Q: The target is a DUF429 domain-containing protein from Vibrio: MRYLGIDGCKAGWVVWLLNGGTPSFQIVTSLSNIADVLTQSRALIDIPIGFSDSAQPDRLCDKAARKFLAPKRGSSVFPVPCKEAAYAETYQQACQINMEQLGKKLSKQTWYILPKVREVDALLRQYPKVMLRESHPEVVFKALNKQPLSHSKKTIEGREERLTILNHYCPEWISVLTDSIEQTKRSEAQPDDLIDAFALMFIASKWLQLSTLPETKASLDNEIVYWQAN

The starting minibinder is: MSEEERRRKRRALRNFLLYLNAKRYRRRRRRRGEEIDEEGEEGFERKSKFMEERKKGIKEYIKEDPEFKKEYDKRMKKYKAQ

Computed backbone of the complex, before any changes:
Amino acid sequence: MRYLGIDGCKAGWVVWLLNGGTPSFQIVTSLSNIADVLTQSRALIDIPIGFSDSAQPDRLCDKAARKFLAPKRGSSVFPVPCKEAAYAETYQQACQINMEQLGKKLSKQTWYILPKVREVDALLRQYPKVMLRESHPEVVFKALNKQPLSHSKKTIEGREERLTILNHYCPEWISVLTDSIEQTKRSEAQPDDLIDAFALMFIASKWLQLSTLPETKASLDNEIVYWQAN
Amino acid sequence: MSEEERRRKRRALRNFLLYLNAKRYRRRRRRRGEEIDEEGEEGFERKSKFMEERKKGIKEYIKEDPEFKKEYDKRMKKYKAQ
């Protein structure tokens, strides 16, 4: 079985692949470039899948993820707009639509990820049987660590902390990850993009044991998945 | 010394420090009574045996390469202060 971890980056997407043996990565400009691999894989992605609506102006999975992360780093779970706002041509139009339907505007951070949100939404319409689920690296790392993380992933200390956590679970693969960081131009992807995608690939390998946020949900509800080691 | 040799030595030092960090992290988790994934524990024990053999190579680099020793001492000081 193939397992994928996918995170956005400046050049497009970092994709880590595990297919027995040693993991490998690539950077692609579009997920459509790997549609054949995606249809043969169990994949986790750090981008919202599914939109808010007037019945649920704040997705239940986002509320659960912020609660899981509290009291720190809940702000890393960005509010997801309604579908019409996500497809608006301008930030001002997106804010107007979202205010009308959900009673709130969009942050610039949310606006800047919407092209990737739309790309994934379109991919799943074209390939509805692809096994692609939303995850969140901060949720994943907290669950792996079983304690709050001490440092932001934007710092050298936070990078070392996250690498140490992954080395604990994947000691035979950590050099492949650190080599990828040395091999990758910062204009294509940042170190945290590679680390986050790798973490998602690792927990994707635990597919049958993944937990969901919210813990109890209907099969069609939005979700954020993670792995809780015993 | 070639650029390839310098890269190899930096990679070796990086991997050794990651191993030391992981060893300390495992001790802290065990002191908290936390269970560790069986597959990851077996992988770590294999890596520990491998890294103990590689420790001889690190010691040889320290003896033969003053710039490596300088970087090793700097990184170890930071590691021990944590």

A: All structures and binding changes here are computed predictions, unconfirmed by measurement.

Q: The first round is p.Gly43Ala + p.Lys47Ala, in the binder's second helix. Gly43 grazes target Pro171 and Glu172, while Lys47 rests against Pro171 and hydrogen-bonds to its backbone. What is the verdict: tighter, looser or the same?

A: Tighter, by prediction, so this becomes the working design. Both alanines sit against target Pro171, and binder Leu18 gains contact with target Ile174, though binder Lys78 loses its salt bridge to target Glu160. Small nonpolar side chains probably suit the proline ring, but neither substitution can be credited alone.

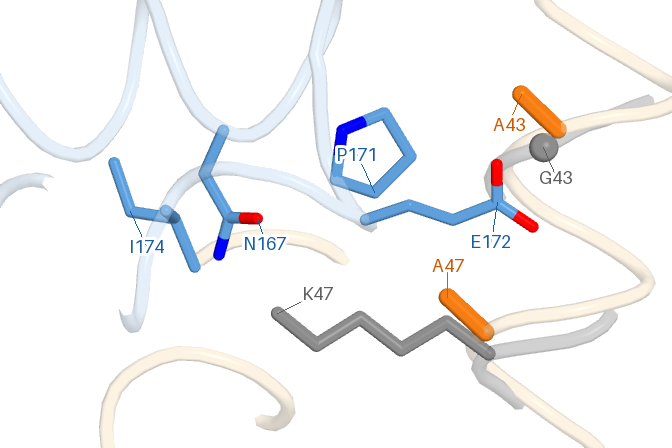
Substitutions p.Gly43Ala + p.Lys47Ala, with old side chains gray, new ones orange, and target residues including Pro171 and Glu172 blue. Dashes in these pictures mark polar contacts in a single prediction; some don't hold up in repeat predictions, and the text doesn't count them.

Q: In the first helix, binder Tyr25 hydrogen-bonds to target Asn145 and lies against Thr164, Ile165 and His168. Does p.Tyr25Arg make the binder less effective?

A: Yes, it is predicted to be far less effective, with no reliable bound arrangement. A flexible, charged arginine probably cannot replace the ring's broad contact.

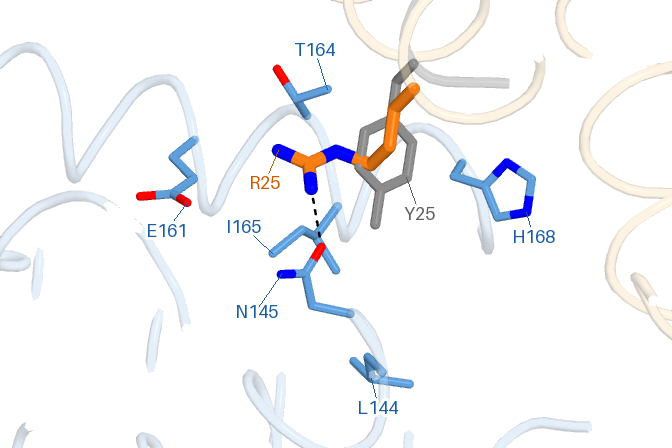
Substitution p.Tyr25Arg with target Asn145, Thr164, Ile165 and His168.

Q: Binder Arg29, one turn along, hydrogen-bonds to target Tyr169 and the Leu144 backbone, touches His168 and sits near the similarly charged Lys146. Is p.Arg29Met neutral?

A: No, it is modelled as strongly detrimental. Methionine leans on target Lys146 but makes neither hydrogen bond. Those bonds seem to outweigh any relief from charge repulsion.

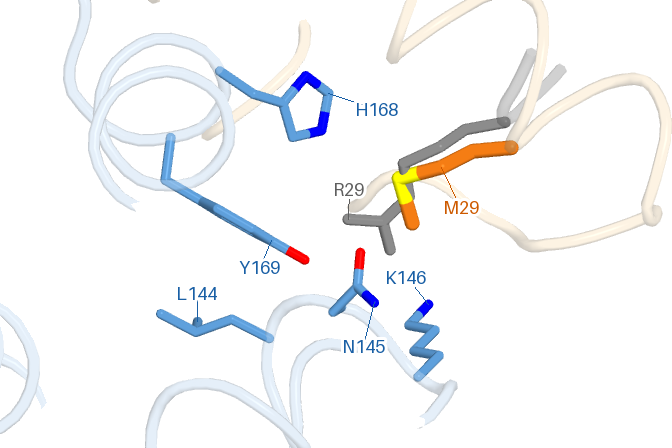
Substitution p.Arg29Met with target Leu144, Lys146 and Tyr169.

Q: Gly40, in the binder's second helix, has no lasting target contact. Should I expect p.Gly40Ala to boost binding?

A: Yes, a boost is predicted, and it joins the working design. The new methyl group meets target Tyr169, plausibly filling a small gap while steadying the helix. Other contacts shift too, with binder Glu34 leaving target Lys146 to hydrogen-bond to Gln147.

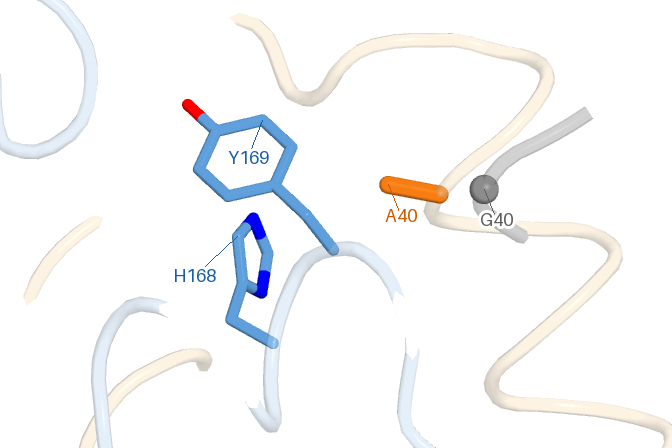
Substitution p.Gly40Ala with target His168 and Tyr169.

Q: Binder Tyr19, in the first helix, only brushes target Asn167, and binder Ala43 rests on target Pro171. What does p.Tyr19Trp + p.Ala43Gly do to binding?

A: Nothing notable; predicted binding holds steady, and the pair is not kept. Tryptophan stays at the margin, and glycine only skims target Pro171 and Glu172. The methyl group of binder Ala43 may matter little, unless the two changes offset each other.

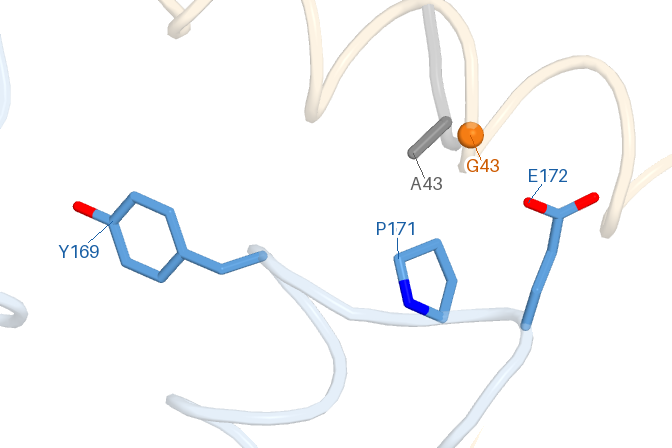
Substitution p.Ala43Gly with target Pro171 and Glu172.

Q: Ile36, in a binder loop, touches target His168, while Ile62, in the binder's second helix, makes no consistent contact. If the working design acquires p.Ile36Leu + p.Ile62Val, which way does binding move?

A: Upward, the prediction says, and both are carried forward. Leu36 still touches target His168, and Val62 stays off the interface. Binder Ala22 and Phe44 now meet target Asn167 and Pro171 respectively, while some other contacts fade. The binder may settle slightly differently, but the contacts don't reveal which substitution helps.

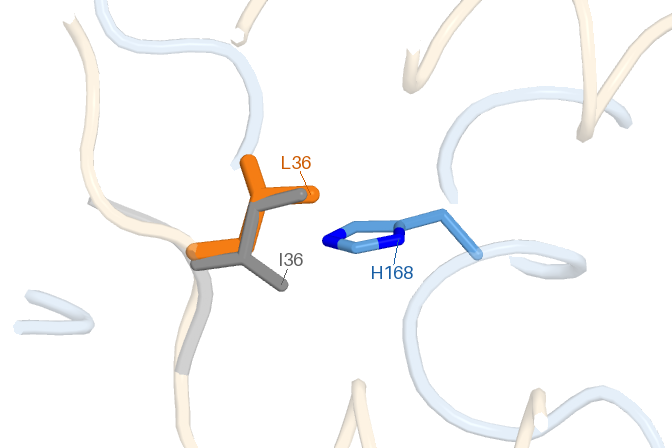
Substitution p.Ile36Leu with target His168.

Q: Binder loop residue Asp37 skims target Tyr169, Trp227 and Asn230, and binder Ala40 nestles against target His168 and Tyr169. Is binding tighter, looser or the same with p.Asp37Ile + p.Ala40Leu?

A: Much looser, as computed, and no convincing complex emerges. Leucine may crowd the target's rings, or the loop may need its polar aspartate.

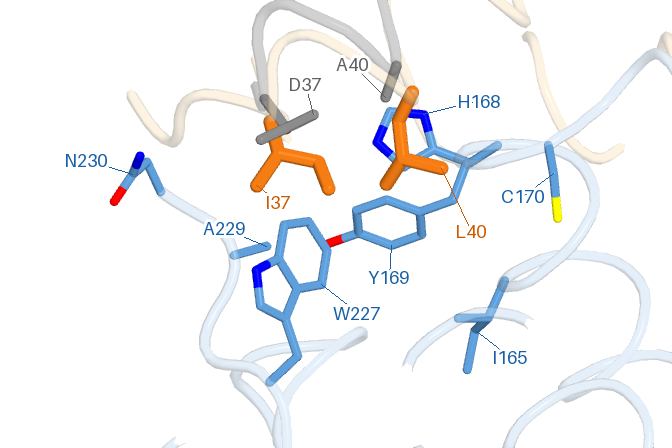
Substitutions p.Asp37Ile + p.Ala40Leu, overlaid on the earlier design's pose, with target His168, Tyr169, Trp227 and Asn230.

Q: Binder Arg29 bonds to target Leu144 and Tyr169, while Arg32, on the same binder helix, grazes target Asn145 and Gln147. Does p.Arg29Glu + p.Arg32Ser leave the binder less effective?

A: Yes, far less in the prediction, which cannot place it with confidence. Glutamate might seem a match for nearby target Lys146, but it cannot donate arginine's hydrogen bonds. That is a likely cause, though the serine may contribute.

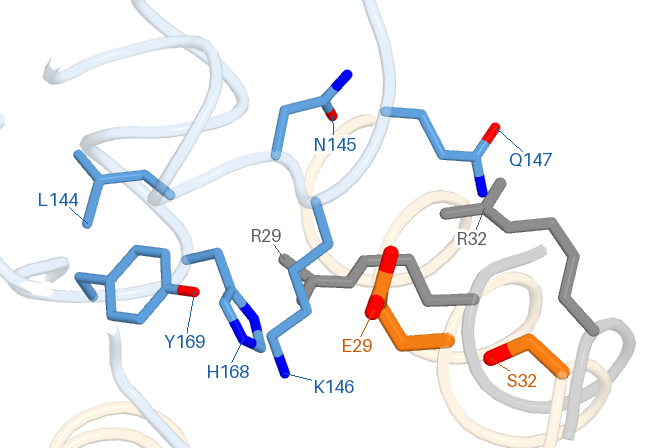
Substitutions p.Arg29Glu + p.Arg32Ser with target Leu144, Lys146, Gln147 and Tyr169.

Q: Binder Tyr25 spans target Thr164, Ile165 and His168 and bonds to Asn145. Is p.Tyr25Val a neutral change?

A: No, it is predicted to be very harmful, leaving no dependable binding position. Valine is nonpolar but short and has no hydroxyl, so hydrophobicity alone seems insufficient here.

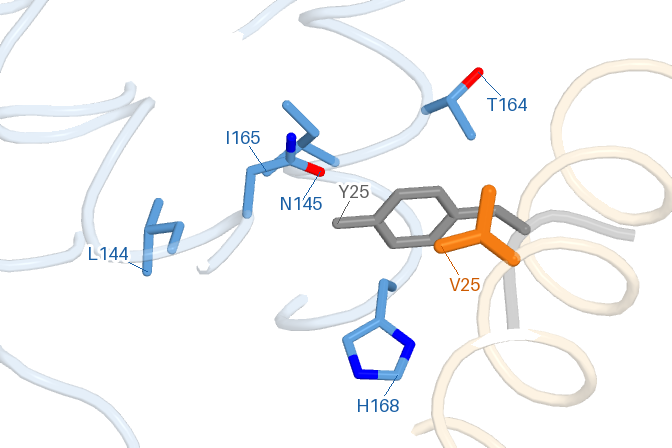
Substitution p.Tyr25Val with target Asn145, Thr164, Ile165 and His168.

Q: Binder Ala47 sits against target Pro171. Should I expect a boost from p.Ala47Val?

A: No, expect no change, so alanine stays. Valine keeps that contact and also reaches target Glu172. The site apparently has room for a little more bulk without rewarding it.

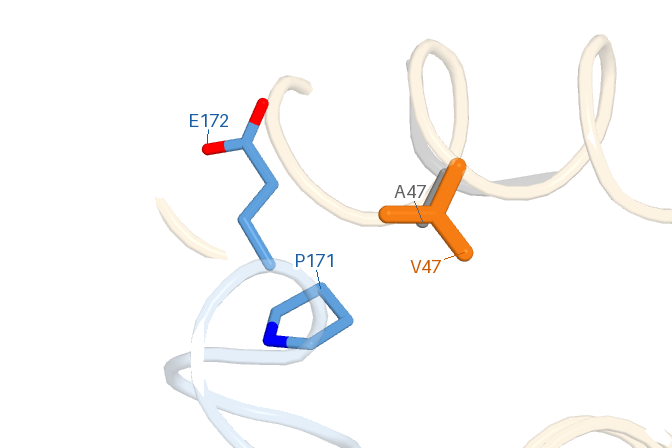
Substitution p.Ala47Val with target Pro171 and Glu172.

Q: Binder Arg29 bonds to target Leu144 and Tyr169, and binder Leu36 touches target His168. What does p.Arg29Lys + p.Leu36Ile do?

A: It weakens predicted binding. Both new residues touch target His168, but lysine makes neither of arginine's hydrogen bonds, and binder Phe44 leaves target Pro171. Positive charge alone seems a poor replacement for arginine's forked head, although undoing Leu36 may also cost something.

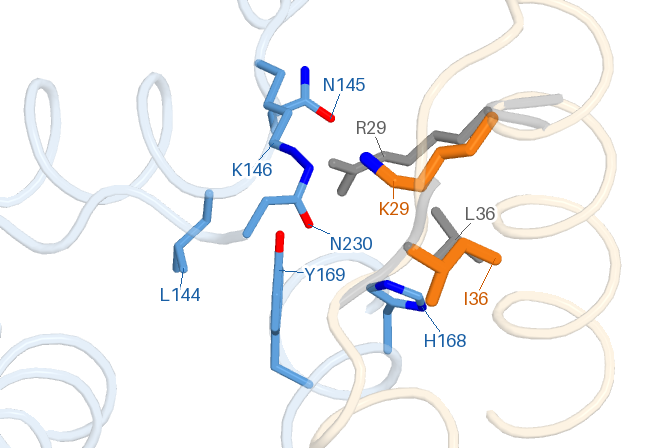
Substitutions p.Arg29Lys + p.Leu36Ile with target Leu144, His168 and Tyr169.

Q: In the binder's loop, Glu34 brushes target Lys146, and Leu36 leans on target His168. Suppose the working design takes p.Glu34Arg + p.Leu36Lys: where does binding go?

A: Sharply downward, by prediction. Arg34 lies against target Lys146 and bonds to its backbone, but binder Lys36 abandons target His168 and only grazes Asn230. Losing that nonpolar contact, or adding positive charge near target Lys146, may outweigh the gains.

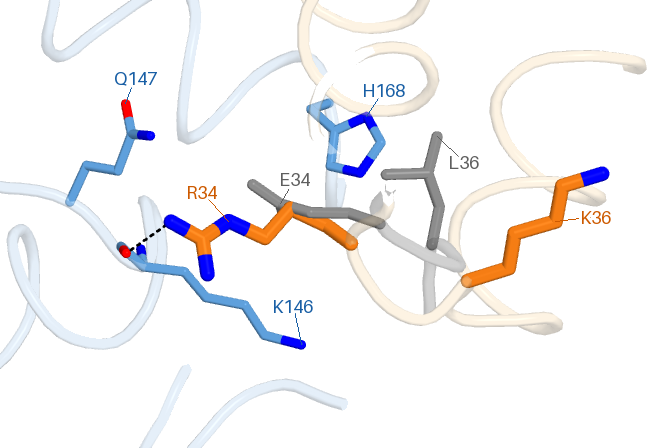
Substitutions p.Glu34Arg + p.Leu36Lys with target Lys146, Gln147 and His168.

Q: Leu18, in the binder's first helix, touches target Leu163 and makes a backbone hydrogen bond to Asn167. Binder Ala47 meets target Pro171. What is your verdict on p.Leu18Ile + p.Ala47Ile?

A: Modelled binding is much looser. Ile18 keeps the hydrogen bond but shifts its side-chain contact from target Leu163 to Asn167, and binder Ile47 touches target Pro171 and Glu172. Binder Asn15 and Asn21 even gain contacts, so the drop is not readily explained. Losing touch with target Leu163 is one possibility.

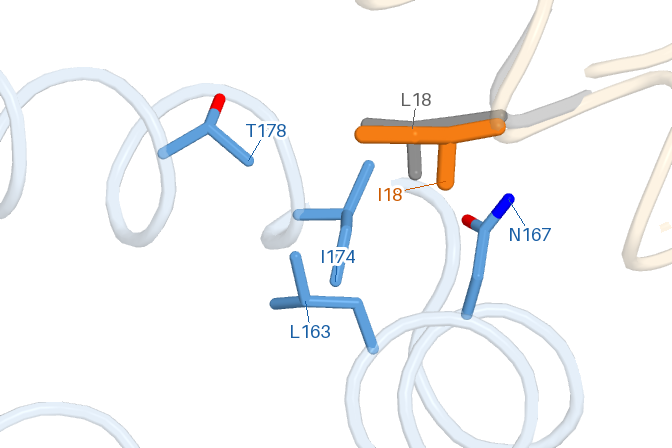
Substitution p.Leu18Ile with target Leu163, Asn167, Ile174 and Thr178.

Q: Arg26, in the binder's first helix, lies against target His168 and hydrogen-bonds to it. Binder Ala40 touches target His168 and Tyr169. Does p.Arg26Leu + p.Ala40Arg render the binder less effective?

A: Yes, a large loss is predicted, with no trustworthy bound structure. Leucine cannot make the side-chain hydrogen bond, and arginine is probably too large for alanine's niche. Either could be responsible.

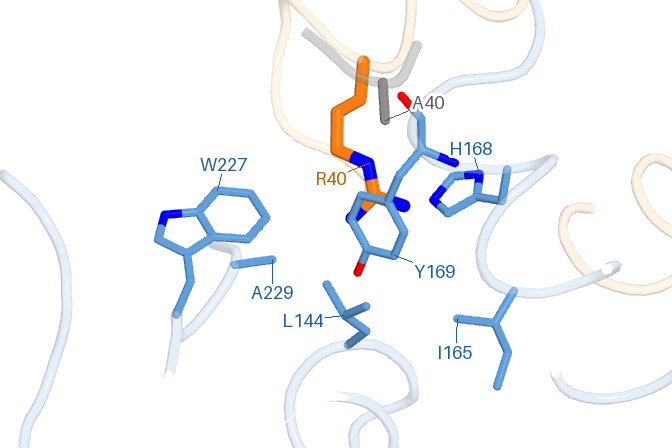
Substitution p.Ala40Arg, overlaid on the earlier design's pose, with target His168 and Tyr169.

Q: Binder Ala40 sits against target His168 and Tyr169, and Lys78, in the binder's third helix, currently forms a salt bridge with target Glu160. Is p.Ala40Ile + p.Lys78Ala neutral?

A: No, it is computed to be detrimental. Isoleucine keeps alanine's partners, but the salt bridge disappears and binder Phe44 loses target Pro171, despite some new contacts elsewhere. Extra bulk may nudge the second helix, or the missing charge pair may matter.

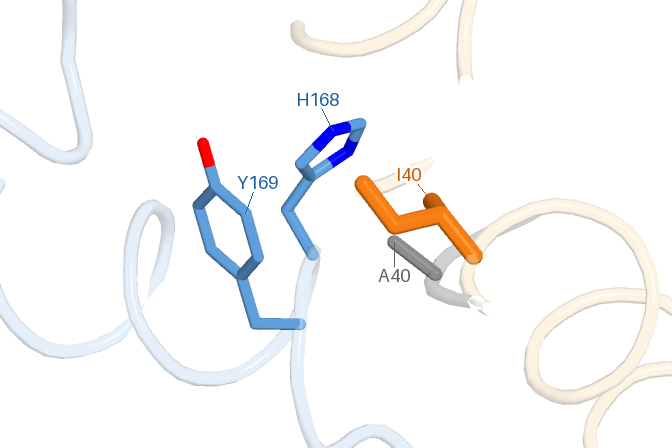
Substitution p.Ala40Ile with target His168 and Tyr169.

Q: Which design comes out best overall?

A: The one carrying p.Ile36Leu + p.Gly40Ala + p.Gly43Ala + p.Lys47Ala + p.Ile62Val. It is predicted to bind far better than the start, with a confidently modelled interface.

Its sequence is: MSEEERRRKRRALRNFLLYLNAKRYRRRRRRRGEELDEEAEEAFERASKFMEERKKGIKEYVKEDPEFKKEYDKRMKKYKAQ

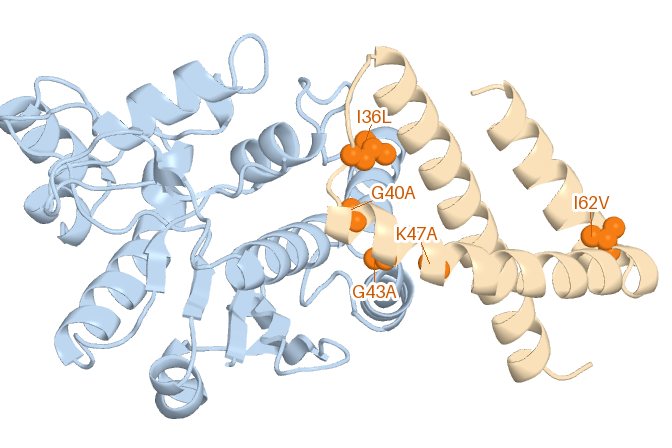
The whole final complex, with the target pale blue, the binder pale orange, and side chains that differ from the start as orange spheres.

Q: What does this target want from a binder?

A: The predictions favor a close fit around target His168 and Tyr169. The clearest requirements, each tested alone, are binder Tyr25, an aromatic ring that also bonds to target Asn145, and binder Arg29, which donates hydrogen bonds to target Tyr169 and the Leu144 backbone. Binder Arg26 and a nonpolar Leu36 also appear useful against target His168, though that evidence comes from paired substitutions.

On the binder's second helix, the predictions favor alanine at 40 and compact side chains at 43 and 47, facing target Pro171. Binder Leu18 and Phe44 add nonpolar contact. Modelled salt bridges join binder Arg11 and Arg14 to target Asp179 and Glu182, and binder Glu39, Arg46 and Lys78 to target Lys206, Glu172 and Glu160 respectively, though none is tested alone.

The predictions argue against replacing binder Tyr25 or Arg29 and, less certainly, against bulk at 40, added positive charge at 34 and 36, and isoleucines at 18 and 47 together.